Target, an antibiotic biosynthesis monooxygenase from an unclassified Mesorhizobium: MDYALIRYGVNQADLEDNRALVEKVFEALGEAAPPTVRYLVLELDDGSFVHIVGQNGDSSALTGLAAFKAFAENHAERRSTPAMRSPVKVIGNYRMLADQEAG

Starting binder, a nanobody of 118 residues: EVQLLESGGGEVQPGGSLRLSCAASGFTLSDYAIHWYRQAPGKQREWVSTIRTSGGTKYAESVKGRFTISRDNAKNTLYLQMSSLRAEDTAVYYCARLSFWYPENDVWGQGTLVTVKP

Co-folded model of the target and the binder:
């Protein structure tokens, strides 16, 4: 499983729209339920968004979703800063969001 | 090889006009949303304008009504028509093809300098 982090700022006027588009991606993921994707999106209080993704090579199970294409199509207009993608090494994990699986 | 090359920058008086060009090679411009960004000295790069695959356009609030983005698909070239230029428009202007998912595959031009002098 390869993990990456994508970070970008969002214009203040576009925060609600960016959030809504991300929520539609997670609705589509819940329906498609791809076993090859792990995905977490965080909205920071300074207007930044962080996407953490885990995948086994090809991203098409996520990036091929119509909701993902809708989110990505106009992302540059909503961003106050360019996106940065960093490959990451997971050096620890303790019960991150385990409650979603339990209940 | 995928490349973007800006041209048309220069010195201009306040209130003046310039047209920037961005020639694309190695890909078809109309298959992608293409953007103009600018960077003033000591500042972060800021978004200026976008033309979408559909031909739809959007502009930063600071340039609305003064700047027009367009493309010529036969020449595979993007344009930024700038009018009513102000001192705060002084910057290096970049065109870019951006990917959200793999920003390491982003394509940026080298930039063209626009200087608005009193």
């Amino acid at each position: 499983m390869d993990y990456a982090l994508i970070r970008y700022g969002v214009n203040q006027a576009d925060l609600e729209d960016n959030r809504a588009l991300v929520e539609k991606v997670f609705e589509a993921l819940g329906e498609a339920a791809p076993p090859t994707v792990r995905y977490l999106v965080l909205e920071l209080d300074d207007g930044s968004f962080v996407h953490i993704v885990g995948q086994n090579g090809d991203s098409s199970a996520l990036t091929g979703l119509a909701a993902f294409k809708a989110f990505a199509e106009n992302h540059a207009e909503r961003r106050s800063t360019p996106a940065m993608r960093s490959p990451v090494k997971v050096i620890g994990n303790y019960r991150m969001l385990a409650d979603q699986e339990a209940g | 090889e995928v490349q973007l090359l800006e041209s048309g920058g220069g010195e201009v008086q306040p209130g003046g006009s310039l047209r920037l060009s961005c020639a694309a090679s190695g890909f078809t411009l109309s298959d992608y949303a293409i953007h103009w960004y600018r960077q003033a000295p000591g500042k972060q790069r800021e978004w200026v304008s976008t033309i979408r695959t559909s031909g739809g356009t959007k502009y930063a609030e600071s340039v609305k009504g003064r700047f027009t983005i367009s493309r010529d698909n036969a020449k595979n070239t993007l344009y930024l028509q700038m009018s009513s230029l102000r001192a705060e428009d002084t910057a290096v202007y970049y065109c870019a093809r951006l990917s959200f998912w793999y920003p390491e595959n982003d394509v940026w031009g080298q930039g063209t300098l626009v200087t608005v002098k009193p």

The site combined a helical stretch of the target, from Leu62 to Glu77, with strand residues including Ile6, Tyr8, Val53, Gln55 and Arg85. The nanobody's CDR3 laid Phe100, Trp101, Tyr102 and Pro103 across this surface, while Arg52 and Lys58 of CDR2 paired with target Glu77. Numbering is sequential along each chain and follows no antibody scheme.

All the structures and binding outcomes here came from computation, and none was measured. Each mutant carried swaps in the nanobody and was compared with the parent, meaning the best design up to that point.

## Position 33

Swapping Ala33 to Lys was predicted to weaken binding. This CDR1 alanine had only grazed target Glu73. A lysine might have paired with that acid, but the mutant could not be placed reliably, so the contacts left the loss unexplained.

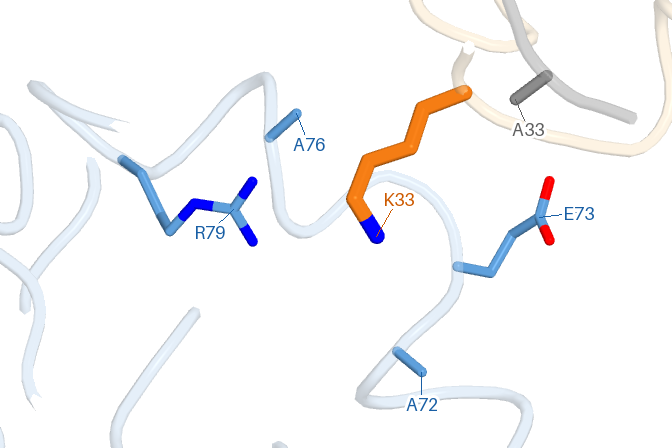
Ala33 to Lys near target Glu73 and Ala76, with the old side chain gray, the new one orange and target residues blue. Each close-up shows one of several predicted models, with close polar atoms joined by dashes; the description keeps to bonds found in a majority of the models.

## Position 98

The Leu98 to Tyr mutant was predicted to bind worse. The leucine sat in CDR3, just within reach of target Ala76 and Arg79. No dependable pose emerged for the tyrosine, whose rigid ring may have needed more room than was available.

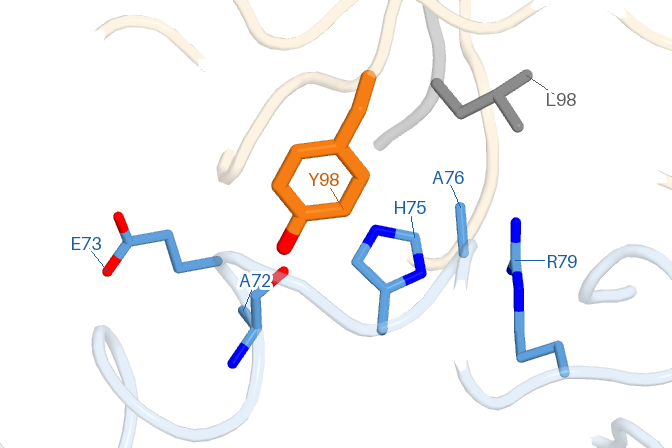
Leu98 to Tyr, overlaid on the parent's pose beside target His75, Ala76 and Arg79.

## Positions 52, 100 and 102

With Arg52 to Ser, Phe100 to Pro and Tyr102 to His, predicted binding was weaker. Arg52 had formed a salt bridge with target Glu77, Tyr102 a hydrogen bond with target Ser59, and Phe100 had filled a largely aromatic pocket. Proline could have distorted the loop, but the new geometry was uncertain and the swaps were inseparable.

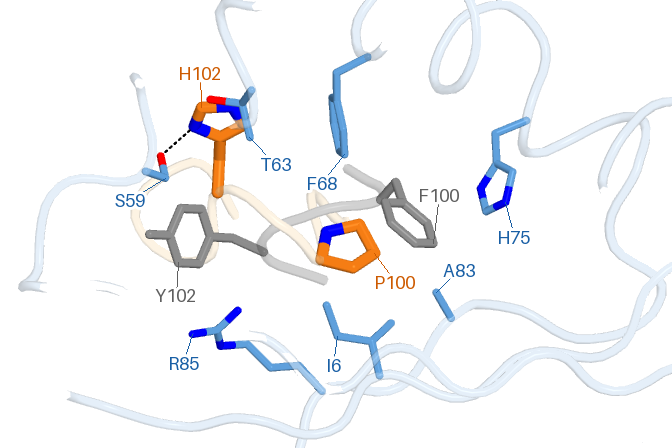
Phe100 to Pro and Tyr102 to His, with target Ser59, Phe68, His75 and Arg85.

## Position 29

Leu29 to Ile left predicted binding essentially unchanged, and the parent was retained. The CDR1 leucine had no lasting contact with the target, so a neutral result for its isomer was plausible, although the mutant's pose was unresolved.

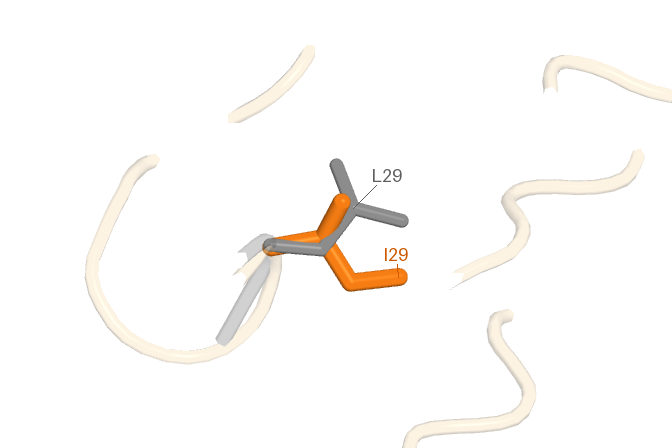
Leu29 to Ile on the parent's pose, with no target residue near enough to draw.

## Positions 101, 102 and 104

Combining Trp101 to Ser, Tyr102 to Leu and Glu104 to Arg was predicted to weaken binding. The tryptophan had nestled among target Ile6, Tyr39, Val53, Leu62 and Phe68. Serine probably left that pocket empty, and Arg104 may have repelled target Arg85, but there was no reliable structure to check either idea against.

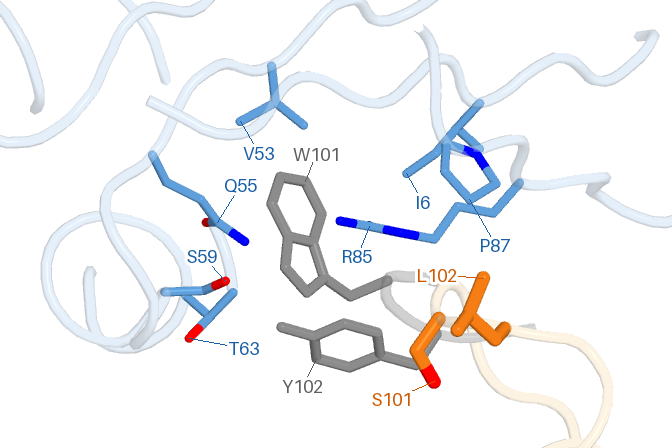
Trp101 to Ser and Tyr102 to Leu, overlaid on the parent's pose near target Val53, Ser59 and Arg85.

## Positions 100 and 101

A mutant carrying Phe100 to Leu and Trp101 to Glu was predicted to bind worse. Both rings had rested against target Ile6 and Phe68. The new contacts could not be established, though a carboxylate in such greasy surroundings seemed a likely cost.

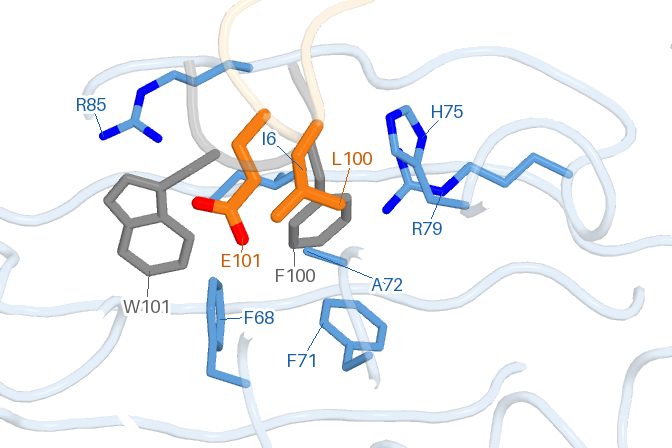
Phe100 to Leu and Trp101 to Glu among target Ile6, Phe68, Phe71 and His75.

## Positions 52, 58 and 101

Together, Arg52 to Asn, Lys58 to Arg and Trp101 to Tyr were predicted to strengthen binding, and this mutant became the parent. Tyr101 kept most of the tryptophan's packing and its backbone hydrogen bond to target Arg85. It lost touch with target Tyr39 and hydrogen-bonded to target Gln55 in place of Ser59, against which the binder's Tyr102 now packed.

In CDR2, Asn52 gave up the salt bridge to target Glu77, but still bonded to target Asn74 and now leaned on Glu73. Arg58 preserved the other bridge to target Glu77. A ring with a polar tip may have suited the pocket at 101, though any of the swaps could have supplied the gain.

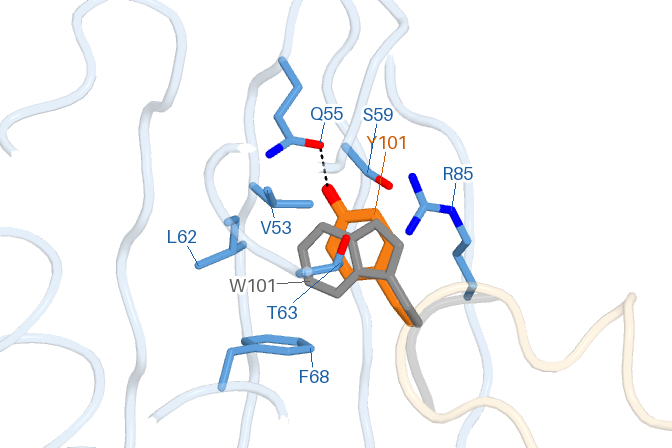
Trp101 to Tyr, with target Val53, Gln55, Ser59, Phe68 and Arg85.

## Positions 52, 102 and 104

Predicted binding was far weaker after Asn52 to Arg, Tyr102 to Asn and Glu104 to Asp. The mutant had no trustworthy pose. Arginine had been accommodated at 52 in the starting design, so suspicion fell more on CDR3, where the Tyr102 ring had covered target Ser59 and Arg85.

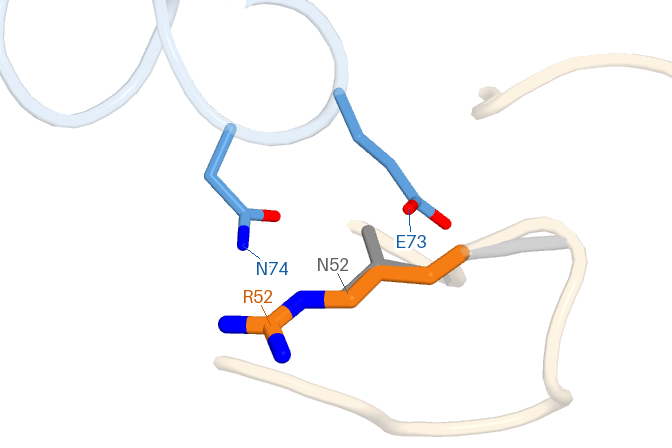
Asn52 to Arg, superimposed on the parent's pose beside target Glu73 and Asn74.

## Positions 52 and 101

The pair Asn52 to Asp and Tyr101 to Asn was predicted to weaken binding greatly. Judging from the parent alone, since the mutant's placement was unclear, Asp52 would have faced the like charge of target Glu73. Asn101 was probably also too small and polar to replace a ring against target Val53, Leu62 and Phe68.

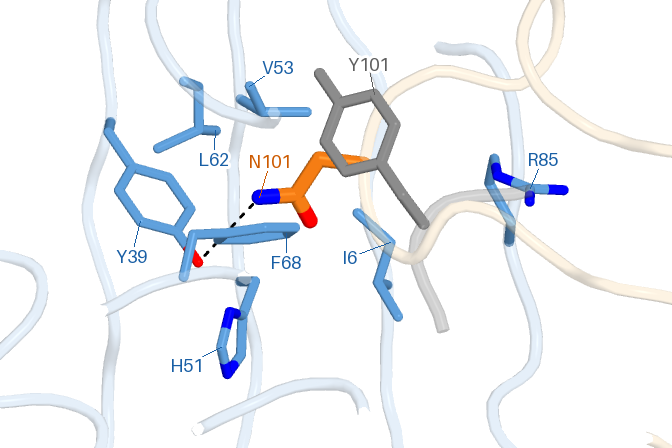
Tyr101 to Asn among target Ile6, Val53, Leu62 and Phe68.

## Positions 29 and 100

With Leu29 to Ile and Phe100 to Ile, the nanobody was predicted to bind better, and both swaps were carried forward. Ile100 kept the contacts with target Tyr8, Phe71 and His75, let go of Ile6, His51 and Phe68, and picked up Ala72. Ile29 made no steady contact and had been neutral alone in the earlier parent. That pointed to Ile100, whose compact, branched shape perhaps fitted better against the helix.

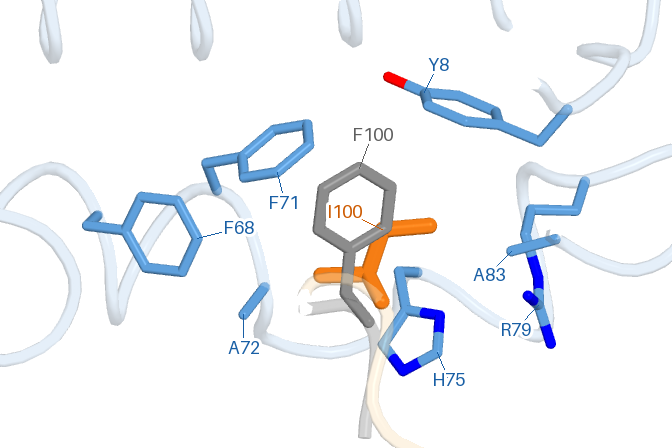
Phe100 to Ile, with target Tyr8, Phe71, Ala72 and His75.

## Positions 58, 100 and 101

Swapping Arg58 to Lys, Ile100 to Phe and Tyr101 to Trp gave weaker predicted binding. Both rings recovered their original packing, and Lys58 still bridged to target Glu77. Target Gln55, however, lost the hydrogen bonds it had with the parent's Tyr101 and Tyr102. Larger side chains apparently did not make up for that polar pairing or the isoleucine's fit.

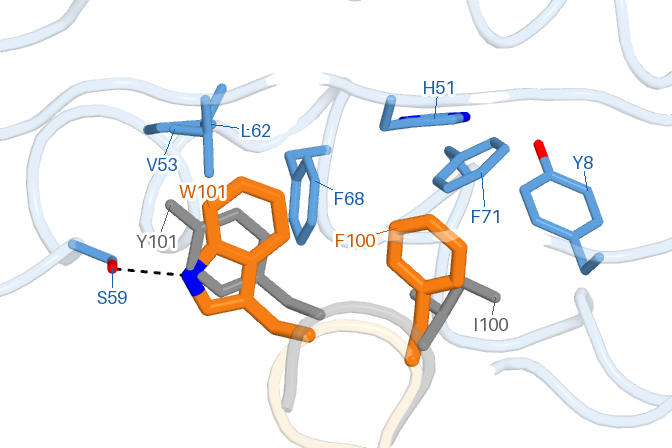
Ile100 to Phe and Tyr101 to Trp, with target Tyr8, His51, Val53 and Phe68.

## Position 100

On its own, Ile100 to Met made predicted binding much weaker. The isoleucine had lodged against target Tyr8, Phe71, Ala72 and His75, whereas the methionine mutant found no convincing pose. Both Ile and Phe are less flexible than Met, which suggested that this pocket needed a defined shape as well as hydrophobicity.

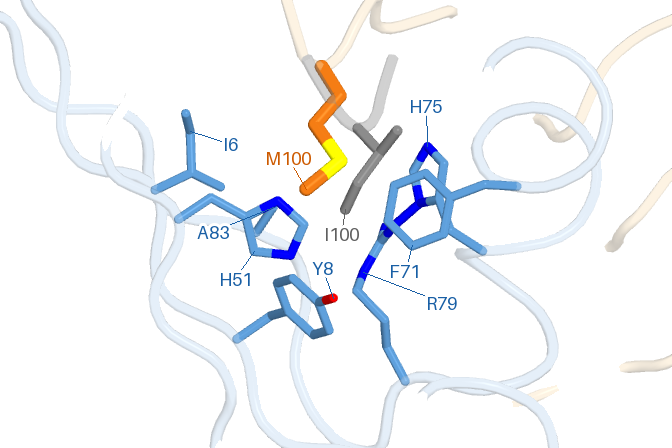
Ile100 to Met near target Tyr8, Phe71, His75 and Arg79.

## Positions 98, 101 and 104

The mutant with Leu98 to Tyr, Tyr101 to Ile and Glu104 to Asp was predicted to bind far worse. Its contacts were undetermined, but isoleucine could not have kept the tyrosine's hydrogen bond to target Gln55, and Asp104 had less reach toward target Arg85. Tyr98 had already been unfavorable alone, so several costs may have added up.

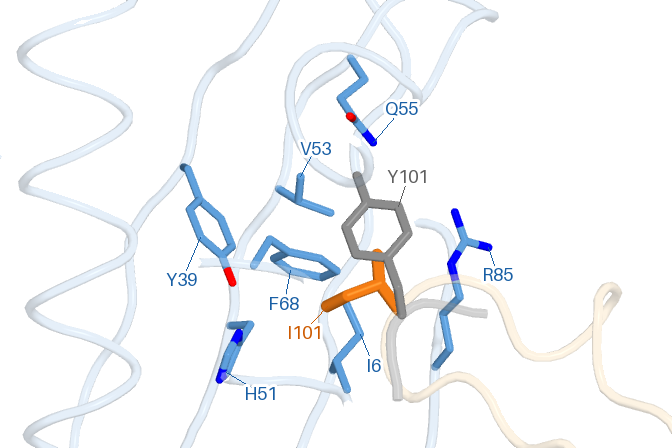
Tyr101 to Ile, with target Ile6, Val53, Gln55 and Phe68.

## Positions 52 and 100

Asn52 to Lys with Ile100 to Phe was predicted to weaken binding. Lys52 replaced a hydrogen bond to target Glu73 with a salt bridge, Phe100 regained its earlier packing, and Arg58 slipped off target Asn74. The result was consistent with a preference for isoleucine at 100, although the lysine's own effect was not isolated.

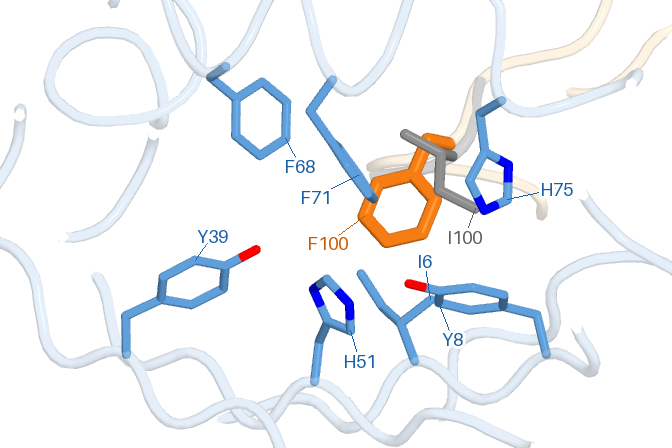
Ile100 to Phe among target Ile6, Tyr8, His51, Phe68 and Phe71.

## Positions 102 and 103

After Tyr102 to Leu and Pro103 to Asp, predicted binding was far weaker. The proline had lain along target Ala83, Met84 and Arg85, and the tyrosine had bonded to target Gln55. The swaps plausibly cost both those contacts and some loop stiffness, though the mutant could not be positioned with confidence.

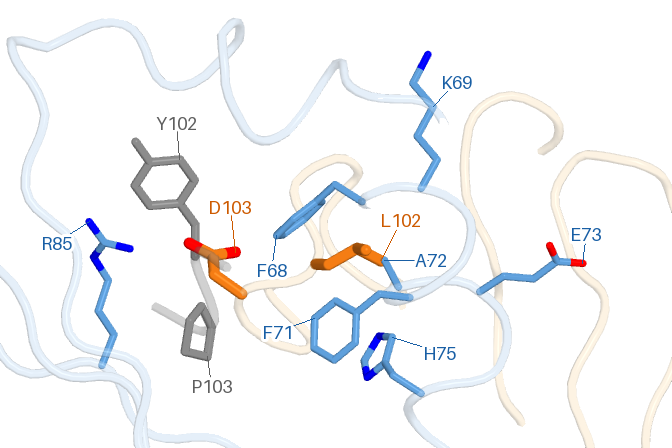
Tyr102 to Leu and Pro103 to Asp on the parent's pose, with target Phe68, His75 and Arg85.

## Positions 99 and 103

Introducing Ser99 to Tyr and Pro103 to Tyr was predicted to weaken binding sharply. Ser99 had merely brushed target His75, while Pro103 had sat against target Ala83 through Arg85. Two bulky rings may have crowded the loop out of shape, a guess made without a credible model of the complex.

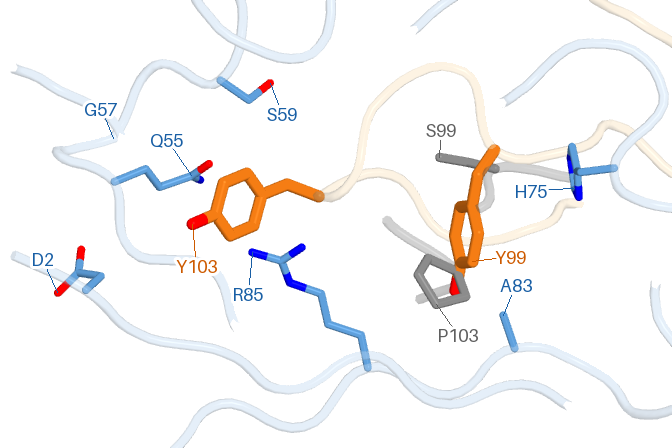
Ser99 to Tyr and Pro103 to Tyr, overlaid on the parent's pose with target His75, Ala83 and Arg85.

## Positions 52 and 104

The Asn52 to Ser and Glu104 to Leu mutant was predicted to bind much worse. In the parent, Asn52 had hydrogen-bonded to target Glu73 and Glu104 had rested on target Arg85. Serine may have been too short, and leucine offered no complementary charge, but the new arrangement remained unknown.

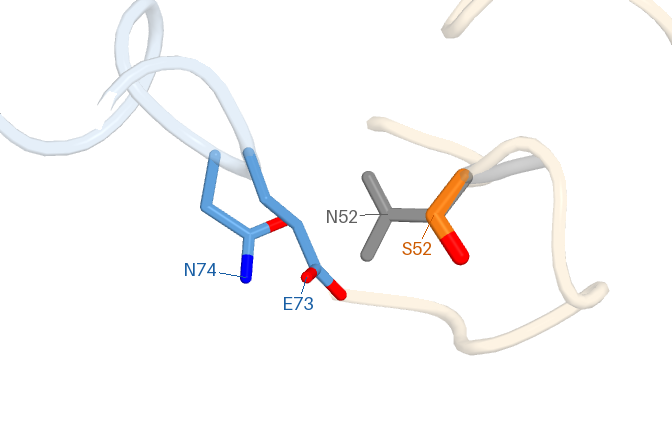
Asn52 to Ser, superimposed on the parent's pose next to target Glu73 and Asn74.

## Position 98

Leu98 to Trp gave far weaker predicted binding. The leucine had made only glancing contact with target His75, Ala76 and Arg79, and the tryptophan mutant yielded no clear pose. Taken with the tyrosine result, this suggested little room for an aromatic ring here.

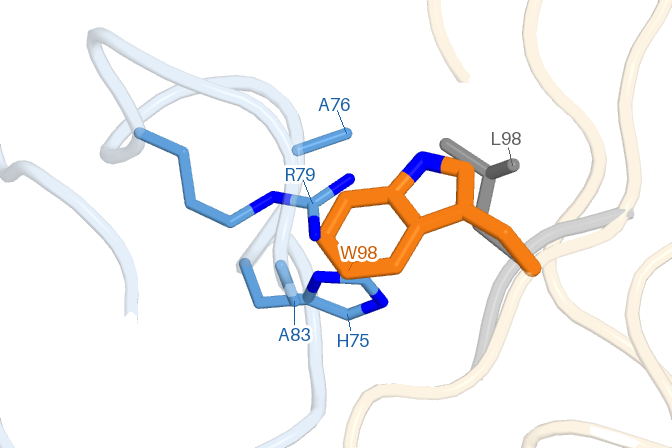
Leu98 to Trp on the parent's pose, beside target His75, Ala76, Arg79 and Ala83.

## Position 99

Ser99 to Asp gave far stronger predicted binding, and the swap was kept. The serine had lightly touched target His75, yet the aspartate made no persistent target contact. Its neighbor Ile100 did gain packing against target Arg79. Asp99 may have settled the loop or attracted the target's arginines from a distance, but the contacts alone did not explain so large a gain.

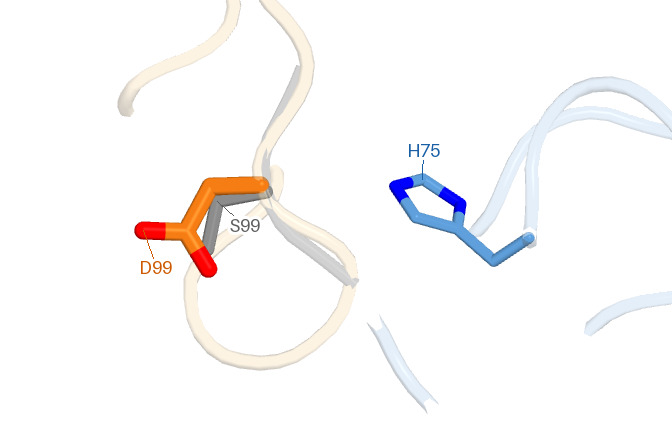
Ser99 to Asp beside target His75.

## What the target wants

The best design overall was this Asp99 mutant: EVQLLESGGGEVQPGGSLRLSCAASGFTISDYAIHWYRQAPGKQREWVSTINTSGGTRYAESVKGRFTISRDNAKNTLYLQMSSLRAEDTAVYYCARLDIYYPENDVWGQGTLVTVKP

It differed from the start by Leu29 to Ile, Arg52 to Asn, Lys58 to Arg, Ser99 to Asp, Phe100 to Ile and Trp101 to Tyr. It was predicted to bind far better than the starting nanobody, with moderate confidence in the modelled interface.

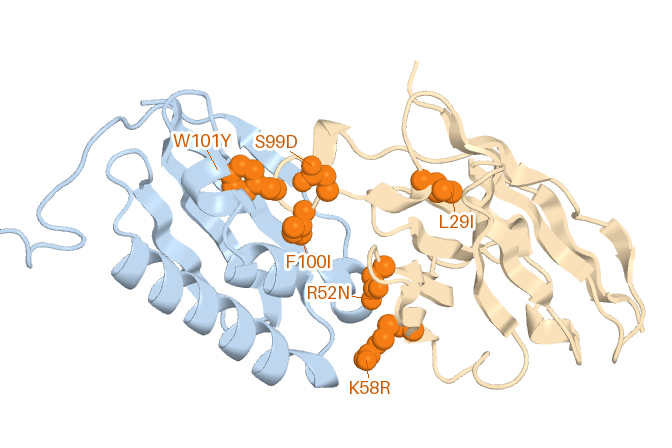
The whole final complex, with the target pale blue, the binder pale orange and side chains that differ from the start as orange spheres.

The predictions favored an interface carried by CDR3 positions 100 to 103. That meant a branched isoleucine at 100 against target Tyr8 and Phe71, and a tyrosine at 101 that filled the hydrophobic pocket while bonding to target Gln55. The binder's Tyr102 and Pro103 covered the region around target Arg85, and aspartate at 99 helped, apparently indirectly. Along the helix, the favored design put Asn52 against target Glu73 and a positive charge at 58 against target Glu77, with framework His35 and Trp47 resting on target Ala76.

Single swaps argued against lysine at 33, aromatic rings at 98 and methionine at 100. Less directly, the predictions for combined swaps discouraged removing the ring at 101 or replacing Tyr102, Pro103 or Glu104.